A tryptophan, the only one in the target sequence, sits among the helices that form this binding site. The target is a transposase from Bacillaceae, possibly just one domain of it, and the binder is an 84-residue minibinder. All structures and outcomes here are computed predictions, untested by experiment.

Target sequence: MSKITFSTKDINILQKNPNIQRVSERSITYTDDFKNRFIDEYQTGKFPRQIFEENGFNVEIIGIKRIEQSAYRWKKAVAVFRTSDRAIFIQQTRFFY

Starting binder: SEREYLRLAKRIARALSEALRNDREKARRLLKRYMELLQSAIARNFSERVIMKIFVRVYLIVMDYLNGLAGGGAADDDDDADDQ

Modelled complex:
């Protein structure tokens, strides 16, 4: 439904959520605190939709596809931490400096 | 303490995210400082939850930065639906 762009009404609603750092017609930037809270709650067995709803998001405004895409990216961080891939990431940051 | 490490990690991460866009040398120093904090937390045997939170925060910042370098224009998830 509202999968491509947000209406002005939807933007106004989203902007009131303290878990949003920035929202535009095409994108949402979540606070770092929400991303980290999502990860904590996901590890307790909650579904991504449930976590977003409990944190004040209306799934009909955001859309389940966007929620699933965000969850995929955030869950990957935990997967990297729990495998030998975290050592690879840490070594790559040393190359940056 | 673990709480102080989490607070400091958040502060450094915010500064790092800003520096990545406009000051590569500052970003380098902040990333190094962040990674030293992470290694210190590990060395002090902080809980896995705390160490994971510190790691995940910098991982997401770095990955968002790298995605910005690679993508440029794609802000819409719907454009990814039809890969040929």
């Amino acid at each position: 439904m509202s999968k491509i762009t947000f209406s002005t009404k939807d933007i106004n609603i989203l902007q009131k959520n303290p878990n949003i750092q920035r929202v535009s017609e095409r994108s949402i930037t979540y606070t770092d605190d929400f991303k980290n809270r999502f990860i904590d709650e996901y590890q307790t067995g909650k579904f991504p939709r449930q976590i977003f709803e409990e944190n004040g998001f209306n799934v009909e405004i955001i859309g389940i596809k966007r929620i699933e895409q965000s969850a995929y990216r955030w869950k990957k961080a935990v997967a990297v931490f729990r495998t030998s891939d975290r050592a690879i990431f840490i070594q790559q940051t040393r190359f940056f400096y | 303490s673990e709480r102080e490490y989490l607070r400091l990690a958040k502060r450094i991460a915010r500064a790092l995210s800003e520096a990545l866009r406009n000051d590569r040398e500052k970003a380098r120093r902040l990333l190094k400082r962040y990674m030293e904090l992470l290694q210190s937390a590990i060395a002090r045997n902080f809980s896995e939850r705390v160490i994971m939170k510190i790691f995940v925060r910098v991982y997401l910042i770095v990955m968002d930065y790298l995605n910005g370098l690679a993508g440029g224009g794609a802000a819409d998830d719907d454009d990814d639906a039809d890969d040929q």

The tryptophan is Trp74. The binder's third helix lies against it and a nonpolar stretch of the target that includes Ala77, Val78, Val80, Phe81 and Phe89. The second helix reaches the target's Phe96 and Tyr97, and a flexible, acidic tail ends the binder. Each trial alters the parent sequence, meaning the best binder so far.

## Trial 1: Ala75 and Asp77

For binding to the target, changing alanine 75 to valine and aspartate 77 to lysine is predicted to be inconsequential. Both lie in the tail. Alanine has no steady contact, and valine only grazes the target's Ser27. Position 77 trades a brush with the target's Arg66 and Gln69 for one with Arg73 as the pose shifts. Such faint contacts probably contribute little, and neither change is kept.

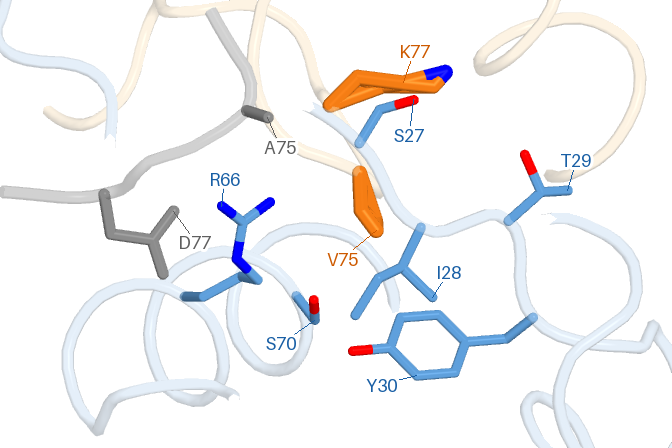
Aspartate 77 to lysine and alanine 75 to valine near target Ser27, Tyr30 and Arg66, with the old binder laid onto the new pose, old side chains gray, new ones orange and target residues blue. Only one of the repeated predictions is pictured each time, with dashes for its possible hydrogen bonds; the text goes by what most predictions agree on, which may be fewer bonds.

## Trial 2: Leu38 and Tyr59

With leucine 38 changed to arginine and tyrosine 59 to phenylalanine, the binder is expected to bind much less tightly. In the parent, Leu38 of the second helix skims the target's Ile90, while Tyr59 of the third rests against Ala77, Val80 and Phe89. The variant cannot be placed reliably. Either a charge beside a nonpolar surface or the missing hydroxyl could be responsible, and both changes are dropped.

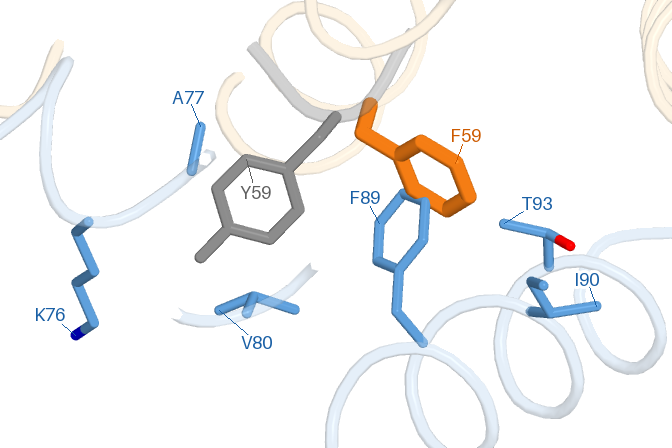
Tyrosine 59 to phenylalanine, laid onto the earlier pose, with target Ala77, Val80 and Phe89.

## Trial 3: Lys10 and Lys32

Once lysine 10 becomes arginine and lysine 32 becomes glutamine, the binder is predicted to bind about as before. Despite a shift in pose, arginine preserves the first helix's salt bridge to the target's Asp33, and glutamine preserves the second helix's packing against Tyr97. Each replacement seems able to do the old job, and the parent stands.

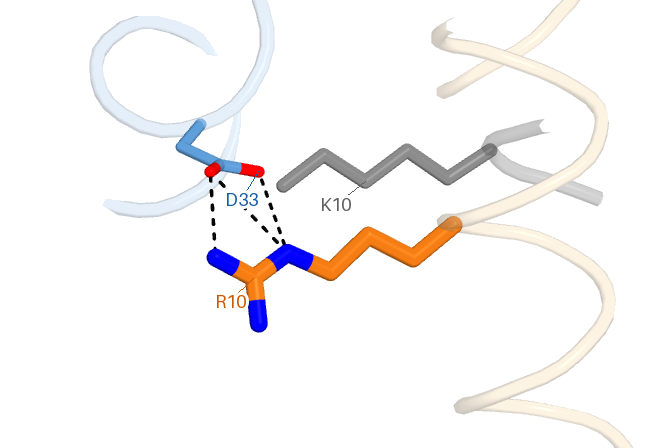
Lysine 10 to arginine beside target Asp33.

## Trial 4: Val56 and Arg57

Carrying the changes valine 56 to leucine and arginine 57 to glutamine, the binder forms a far weaker predicted interaction than the parent. Val56, in the third helix, fits against the target's Ala77 and Val78, while Arg57 lightly touches Asp32, Asp33 and Asn36. No dependable pose emerges for the variant. Leucine may crowd the fit, or the acidic surface may favor the lost charge. Neither change is retained.

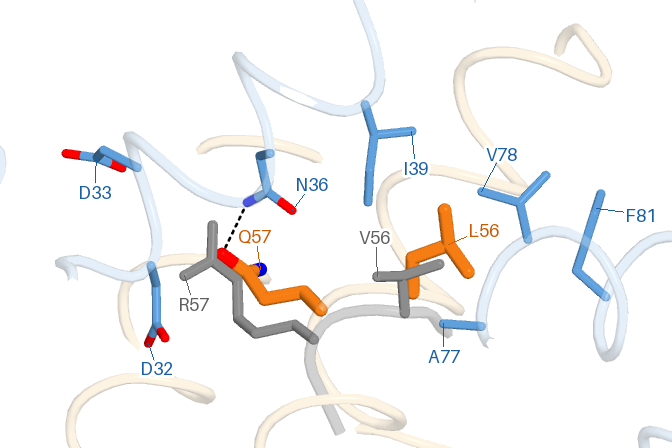
Valine 56 to leucine and arginine 57 to glutamine, with target Asp32, Asp33, Asn36, Ala77 and Val78.

## Trial 5: Tyr65 and Asn67

With tyrosine 65 changed to histidine and asparagine 67 to arginine, the design is expected to prove a superior binder. Neither old residue, late in the third helix, holds a steady contact, and nor does the histidine. Arg67 lies against the target's Arg73, although their charges are alike. The binder's Arg57 and Ile61 gain packing on the target's Asn36 and Asp32, but they also do so in trial 3 without benefit. The contacts leave this gain unexplained. Both changes enter the parent sequence.

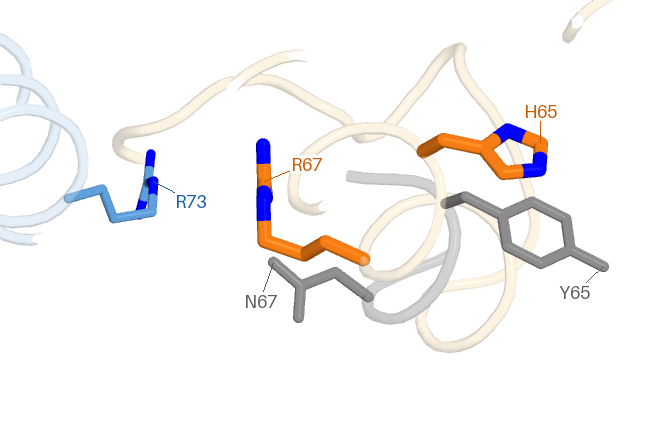
Asparagine 67 to arginine and tyrosine 65 to histidine, with target Arg73.

## Trial 6: Tyr59

When tyrosine 59 is changed to valine, predicted binding is greatly weakened. Valine still meets the target's Ala77 and Phe89 but no longer reaches Val80. The binder moves, and its Met63 leaves the target's Phe89. A short side chain probably cannot fill the space the ring occupies, though trial 2 leaves open whether a ring alone is enough. Tyrosine stays.

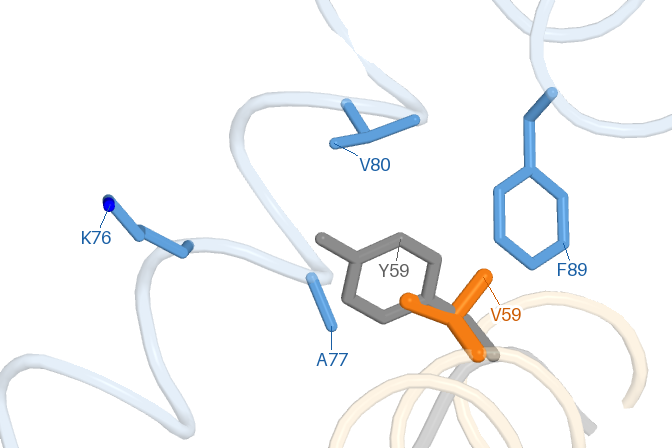
Tyrosine 59 to valine among target Lys76, Ala77, Val80 and Phe89.

## Trial 7: Gln39

For binding to the target, changing glutamine 39 to threonine is predicted to make little difference. From the second helix, glutamine only just reaches the target's Ile90 and Arg94. The shorter threonine has no steady contact in the shifted pose, suggesting that this edge position carries little load. The parent is unchanged.

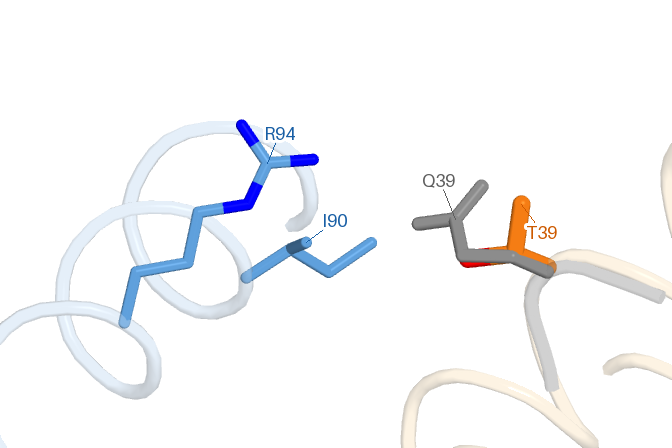
Glutamine 39 to threonine near target Ile90 and Arg94.

## Trial 8: Leu60 and Leu66

With leucine 60 changed to alanine and leucine 66 to tyrosine, the binder is expected to bind far less tightly. Leu60, midway along the third helix, nestles against the target's Lys35, Trp74 and Ala77, whereas Leu66 merely grazes Phe96. The variant's placement is uncertain. Alanine could leave a gap beside the tryptophan, but the bulky tyrosine may contribute too. Both are discarded.

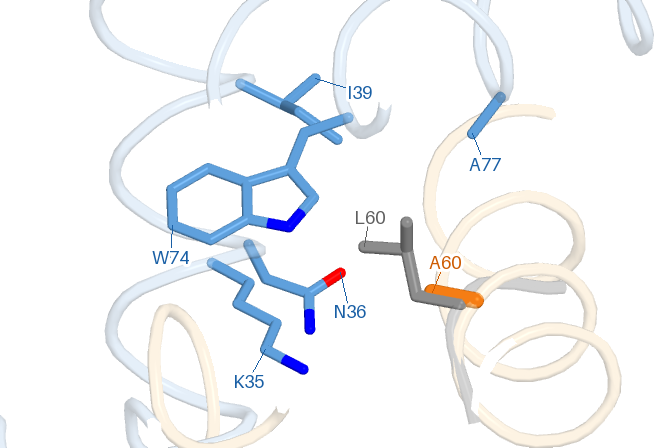
Leucine 60 to alanine, laid onto the earlier pose, with target Lys35, Trp74 and Ala77.

## Trial 9: Asp80

Once aspartate 80 becomes alanine, the binder is predicted to hold the target much as before. This tail position gives up packing on the target's Gln69 for a faint touch on Arg26. As the pose changes, the binder's Asp76 forms a backbone hydrogen bond with the target's Ile28. The tail appears able to exchange contacts at little cost, and the change is not kept.

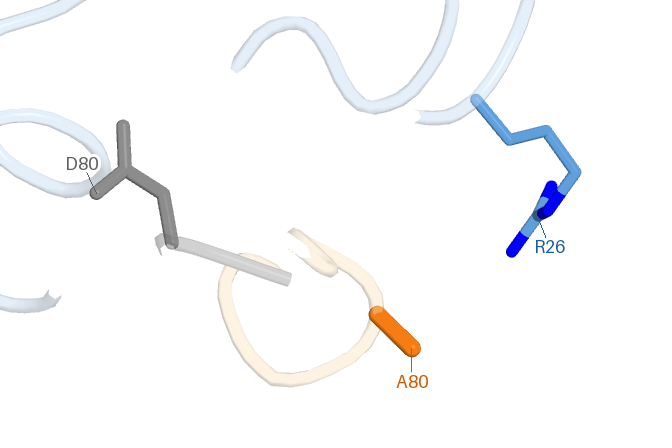
Aspartate 80 to alanine near target Arg26, with the old binder laid onto the new pose.

## Trial 10: Glu48 and Val56

Carrying the changes glutamate 48 to valine and valine 56 to methionine, the binder forms a much weaker predicted interaction than the parent. At the start of the third helix, Val48 keeps glutamate's packing on the target's Phe81 but loses its salt bridge to Arg82. Met56 still contacts the target's Ala77 and Val78. A longer residue at 56 again accompanies a large loss, hinting at limited room, but the broken salt bridge is also a plausible cause. Neither change goes forward.

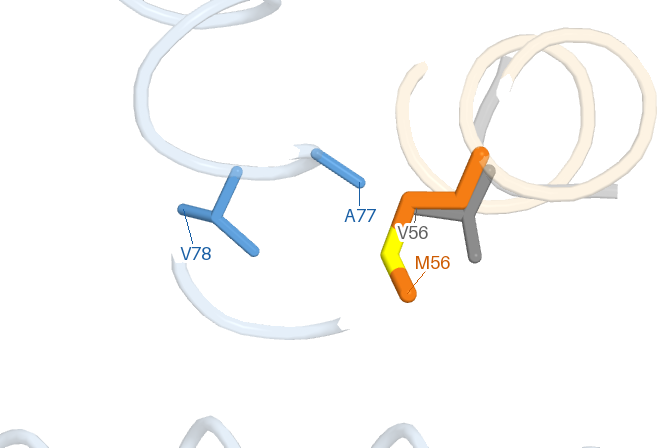
Valine 56 to methionine against target Ala77 and Val78, with the old binder laid onto the new pose.

## Trial 11: Phe55 and Asp77

With phenylalanine 55 changed to methionine and aspartate 77 to threonine, the design is expected to prove an inferior binder. Phe55, in the third helix, spans the target's Val80, Phe81, Arg86 and Phe89, while methionine retains only the phenylalanines. Thr77 gains packing on the target's Arg66 and a hydrogen bond to Gln69, but the repositioned second helix loses contacts with Phe96 and Tyr97. Losing the broad ring may outweigh the tail's gains, though the changes are not separated. The parent stands.

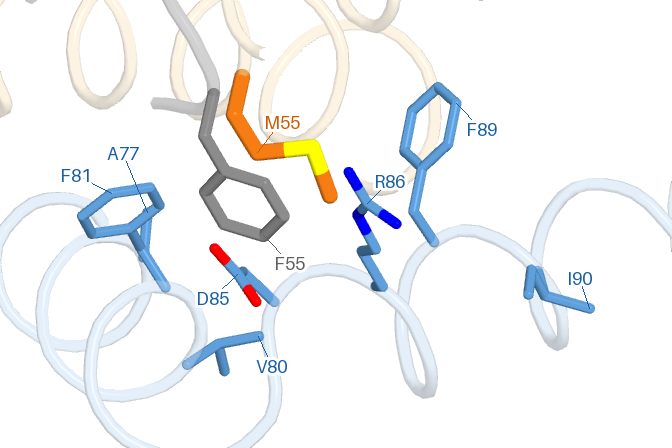
Phenylalanine 55 to methionine among target Val80, Phe81, Arg86 and Phe89.

## Trial 12: Lys53

When lysine 53 is changed to leucine, predicted binding improves. This third-helix lysine forms a salt bridge with the target's Asp40, and leucine packs against that residue instead. In the adjusted pose, the binder's Arg49 takes over the salt bridge and its Met52 gains contact with the target's Ile39. The likely benefit is extra packing while the acid keeps a charged partner. Leu53 joins the parent sequence.

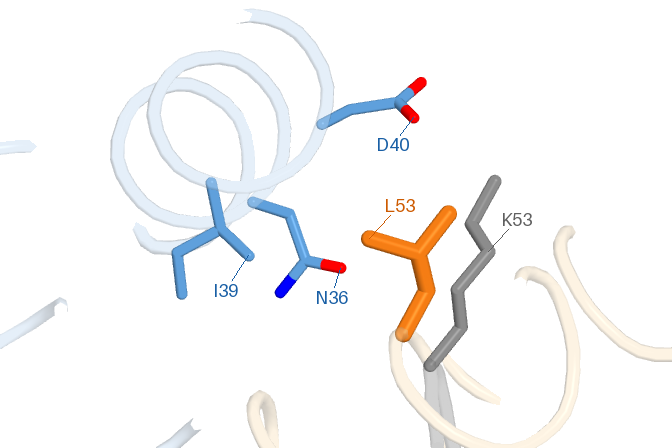
Lysine 53 to leucine beside target Asn36, Ile39 and Asp40.

## Trial 13: Leu60

For binding to the target, changing leucine 60 to tryptophan is predicted to be very harmful. The new ring touches the same target residues, Lys35, Trp74 and Ala77, but the pose shifts. The binder's Leu53, Val56 and Arg57 lose their packing on the target's Asp40, Ile39 and Asn36, respectively. The extra bulk probably unseats the helix, so leucine remains.

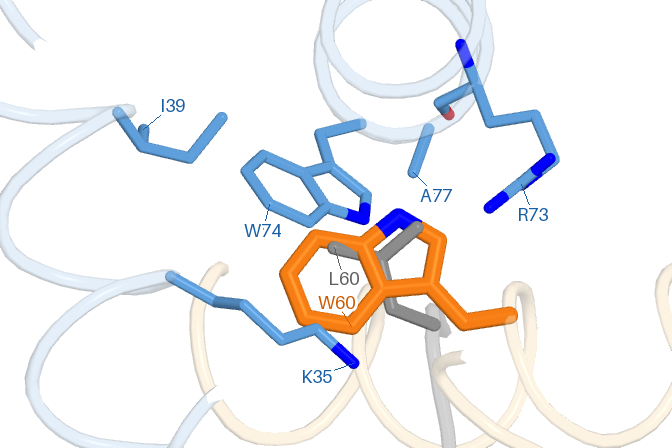
Leucine 60 to tryptophan against target Lys35, Trp74 and Ala77.

## Trial 14: Met63

With methionine 63 changed to phenylalanine, the binder is expected to bind much less tightly. Methionine reaches from the third helix to the target's Phe89. Phenylalanine loses that contact and only brushes Arg73 and Lys76, while the binder's Met52 parts from the target's Ile39. A flexible chain seems to fit where a rigid ring does not. The change is dropped.

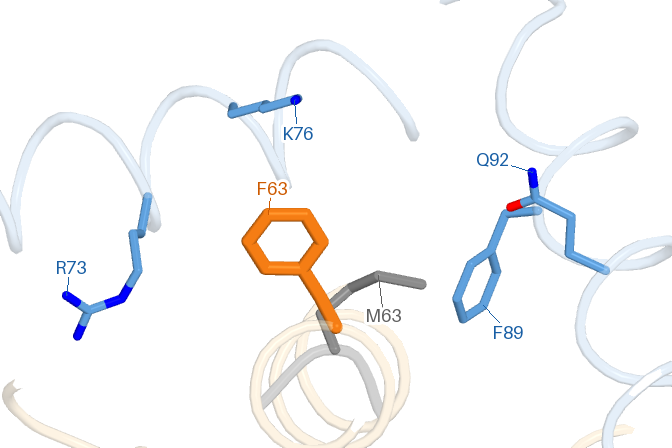
Methionine 63 to phenylalanine near target Arg73, Lys76 and Phe89.

## Trial 15: Ser17 and Leu66

Once serine 17 and leucine 66 both become arginine, the binder is predicted to bind more tightly. In the first helix, serine hardly reaches the target's Asp32, whereas Arg17 forms a salt bridge with it, despite the target's positive Lys35 nearby. Arg66 replaces a glancing contact with the target's Phe96 by a hydrogen bond to Gln92. Long polar side chains plausibly suit both edges, though their separate contributions are unknown. Both pass into the parent sequence.

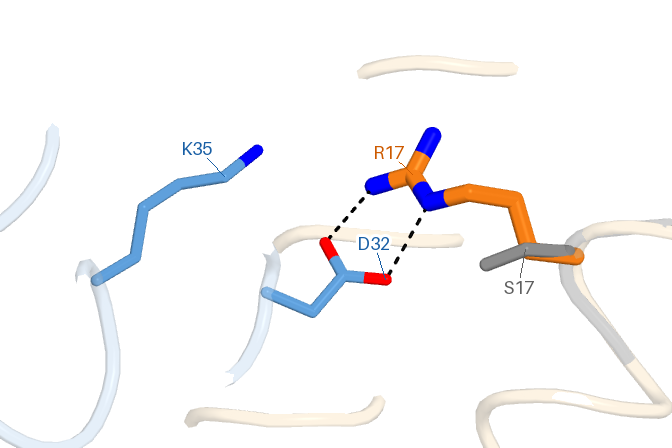
Serine 17 to arginine beside target Asp32 and Lys35.

## Trial 16: Leu60

Carrying the change leucine 60 to asparagine, the binder forms a far weaker predicted interaction than the parent. Asparagine leaves the target's Lys35, Trp74 and Ala77 for Arg73, and the displaced binder loses the salt bridge from its Arg17 to the target's Asp32. Since tryptophan also fares poorly, the site seems to need leucine's size as well as its nonpolar character. The parent is retained.

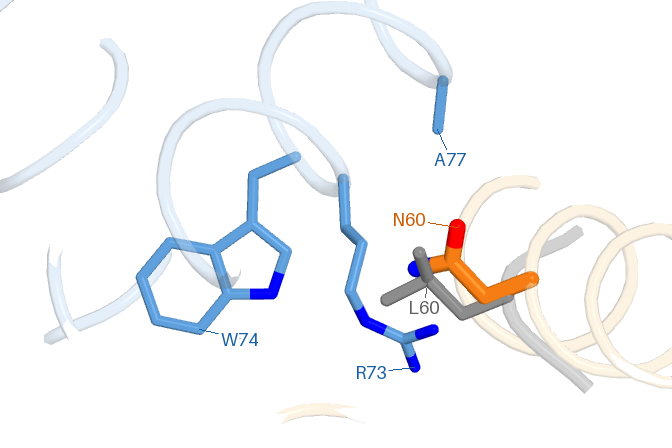
Leucine 60 to asparagine near target Arg73, Trp74 and Ala77, with the old binder laid onto the new pose.

## Trial 17: Phe55 and Asp83

With phenylalanine 55 changed to proline and aspartate 83 to asparagine, the design is expected to prove a markedly inferior binder. No trustworthy pose is found. Proline removes the ring that covers the target's Val80, Phe81, Arg86 and Phe89, and it tends to disrupt helices. It is the likelier cause, since the tail's Asp83 only skims the target's Gln69, but it is not tested alone. Neither change is kept.

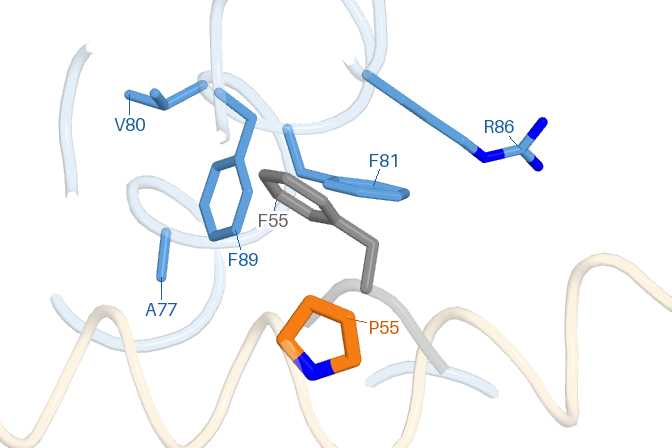
Phenylalanine 55 to proline among target Val80, Phe81, Arg86 and Phe89.

## Trial 18: Leu60 and Asp77

When leucine 60 is changed to glutamate and aspartate 77 to asparagine, predicted binding is greatly weakened. Glu60 forms salt bridges with the target's Lys35 and Arg73 and a hydrogen bond with Trp74, but loses Ala77. Tail position 77 exchanges contacts with the target's Ser27, Ile28 and Arg73 for a backbone hydrogen bond to Thr29. The binder shifts, and its Arg17 again loses its salt bridge. Polar bonds may not repay the cost of burying a charge, although the tail change could share the blame. Both are dropped.

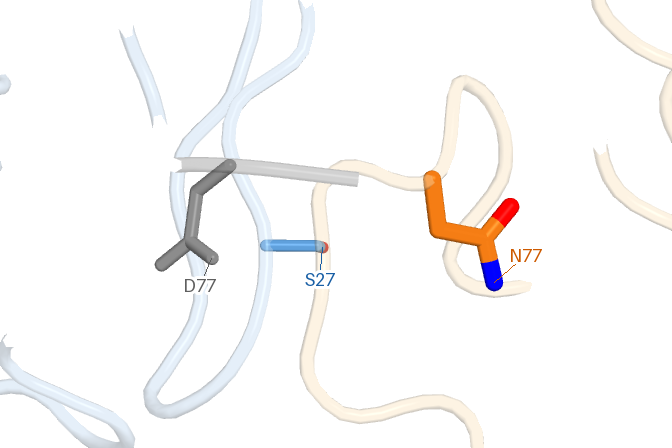
Aspartate 77 to asparagine near target Ser27, with the old binder laid onto the new pose.

## What the target wants

The best design comes from trial 15 and carries Arg17, Leu53, His65, Arg66 and Arg67. It is predicted to bind far better than the starting binder, with a confidently modelled interface.

Final binder: SEREYLRLAKRIARALREALRNDREKARRLLKRYMELLQSAIARNFSERVIMLIFVRVYLIVMDHRRGLAGGGAADDDDDADDQ

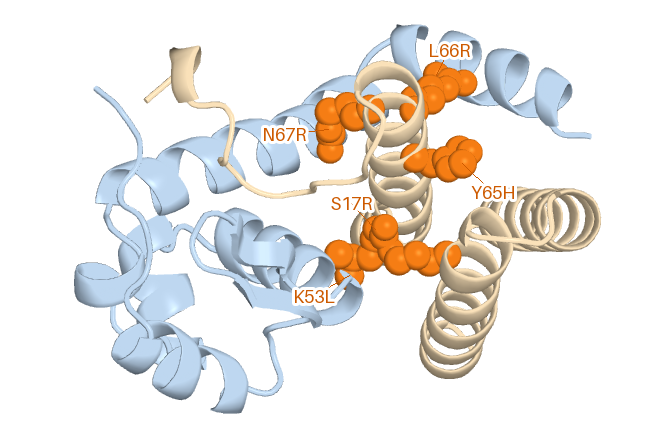
The whole final complex, with the target pale blue, the binder pale orange and side chains that differ from the start as orange spheres.

The predictions favor a closely fitted, largely nonpolar face on the binder's third helix. They support Leu60 against the target's Trp74, Tyr59 across Ala77, Val80 and Phe89, and flexible Met63 on Phe89. The binder's broad Phe55 and compact Val56 also look worth keeping, though both are only changed alongside other residues. Leucine is preferred to lysine at binder position 53, where Arg49 can pair with the target's Asp40 instead.

Around this core, the predictions favor long polar side chains, with Arg17 reaching the target's Asp32 and Arg66 reaching Gln92, a benefit seen only as a pair. His65 and Arg67 also help together, for unclear reasons, while changes confined to the tail make little difference. The changes to avoid are those that shrink, enlarge or add polarity to the core side chains, even when the replacement appears to make attractive new contacts.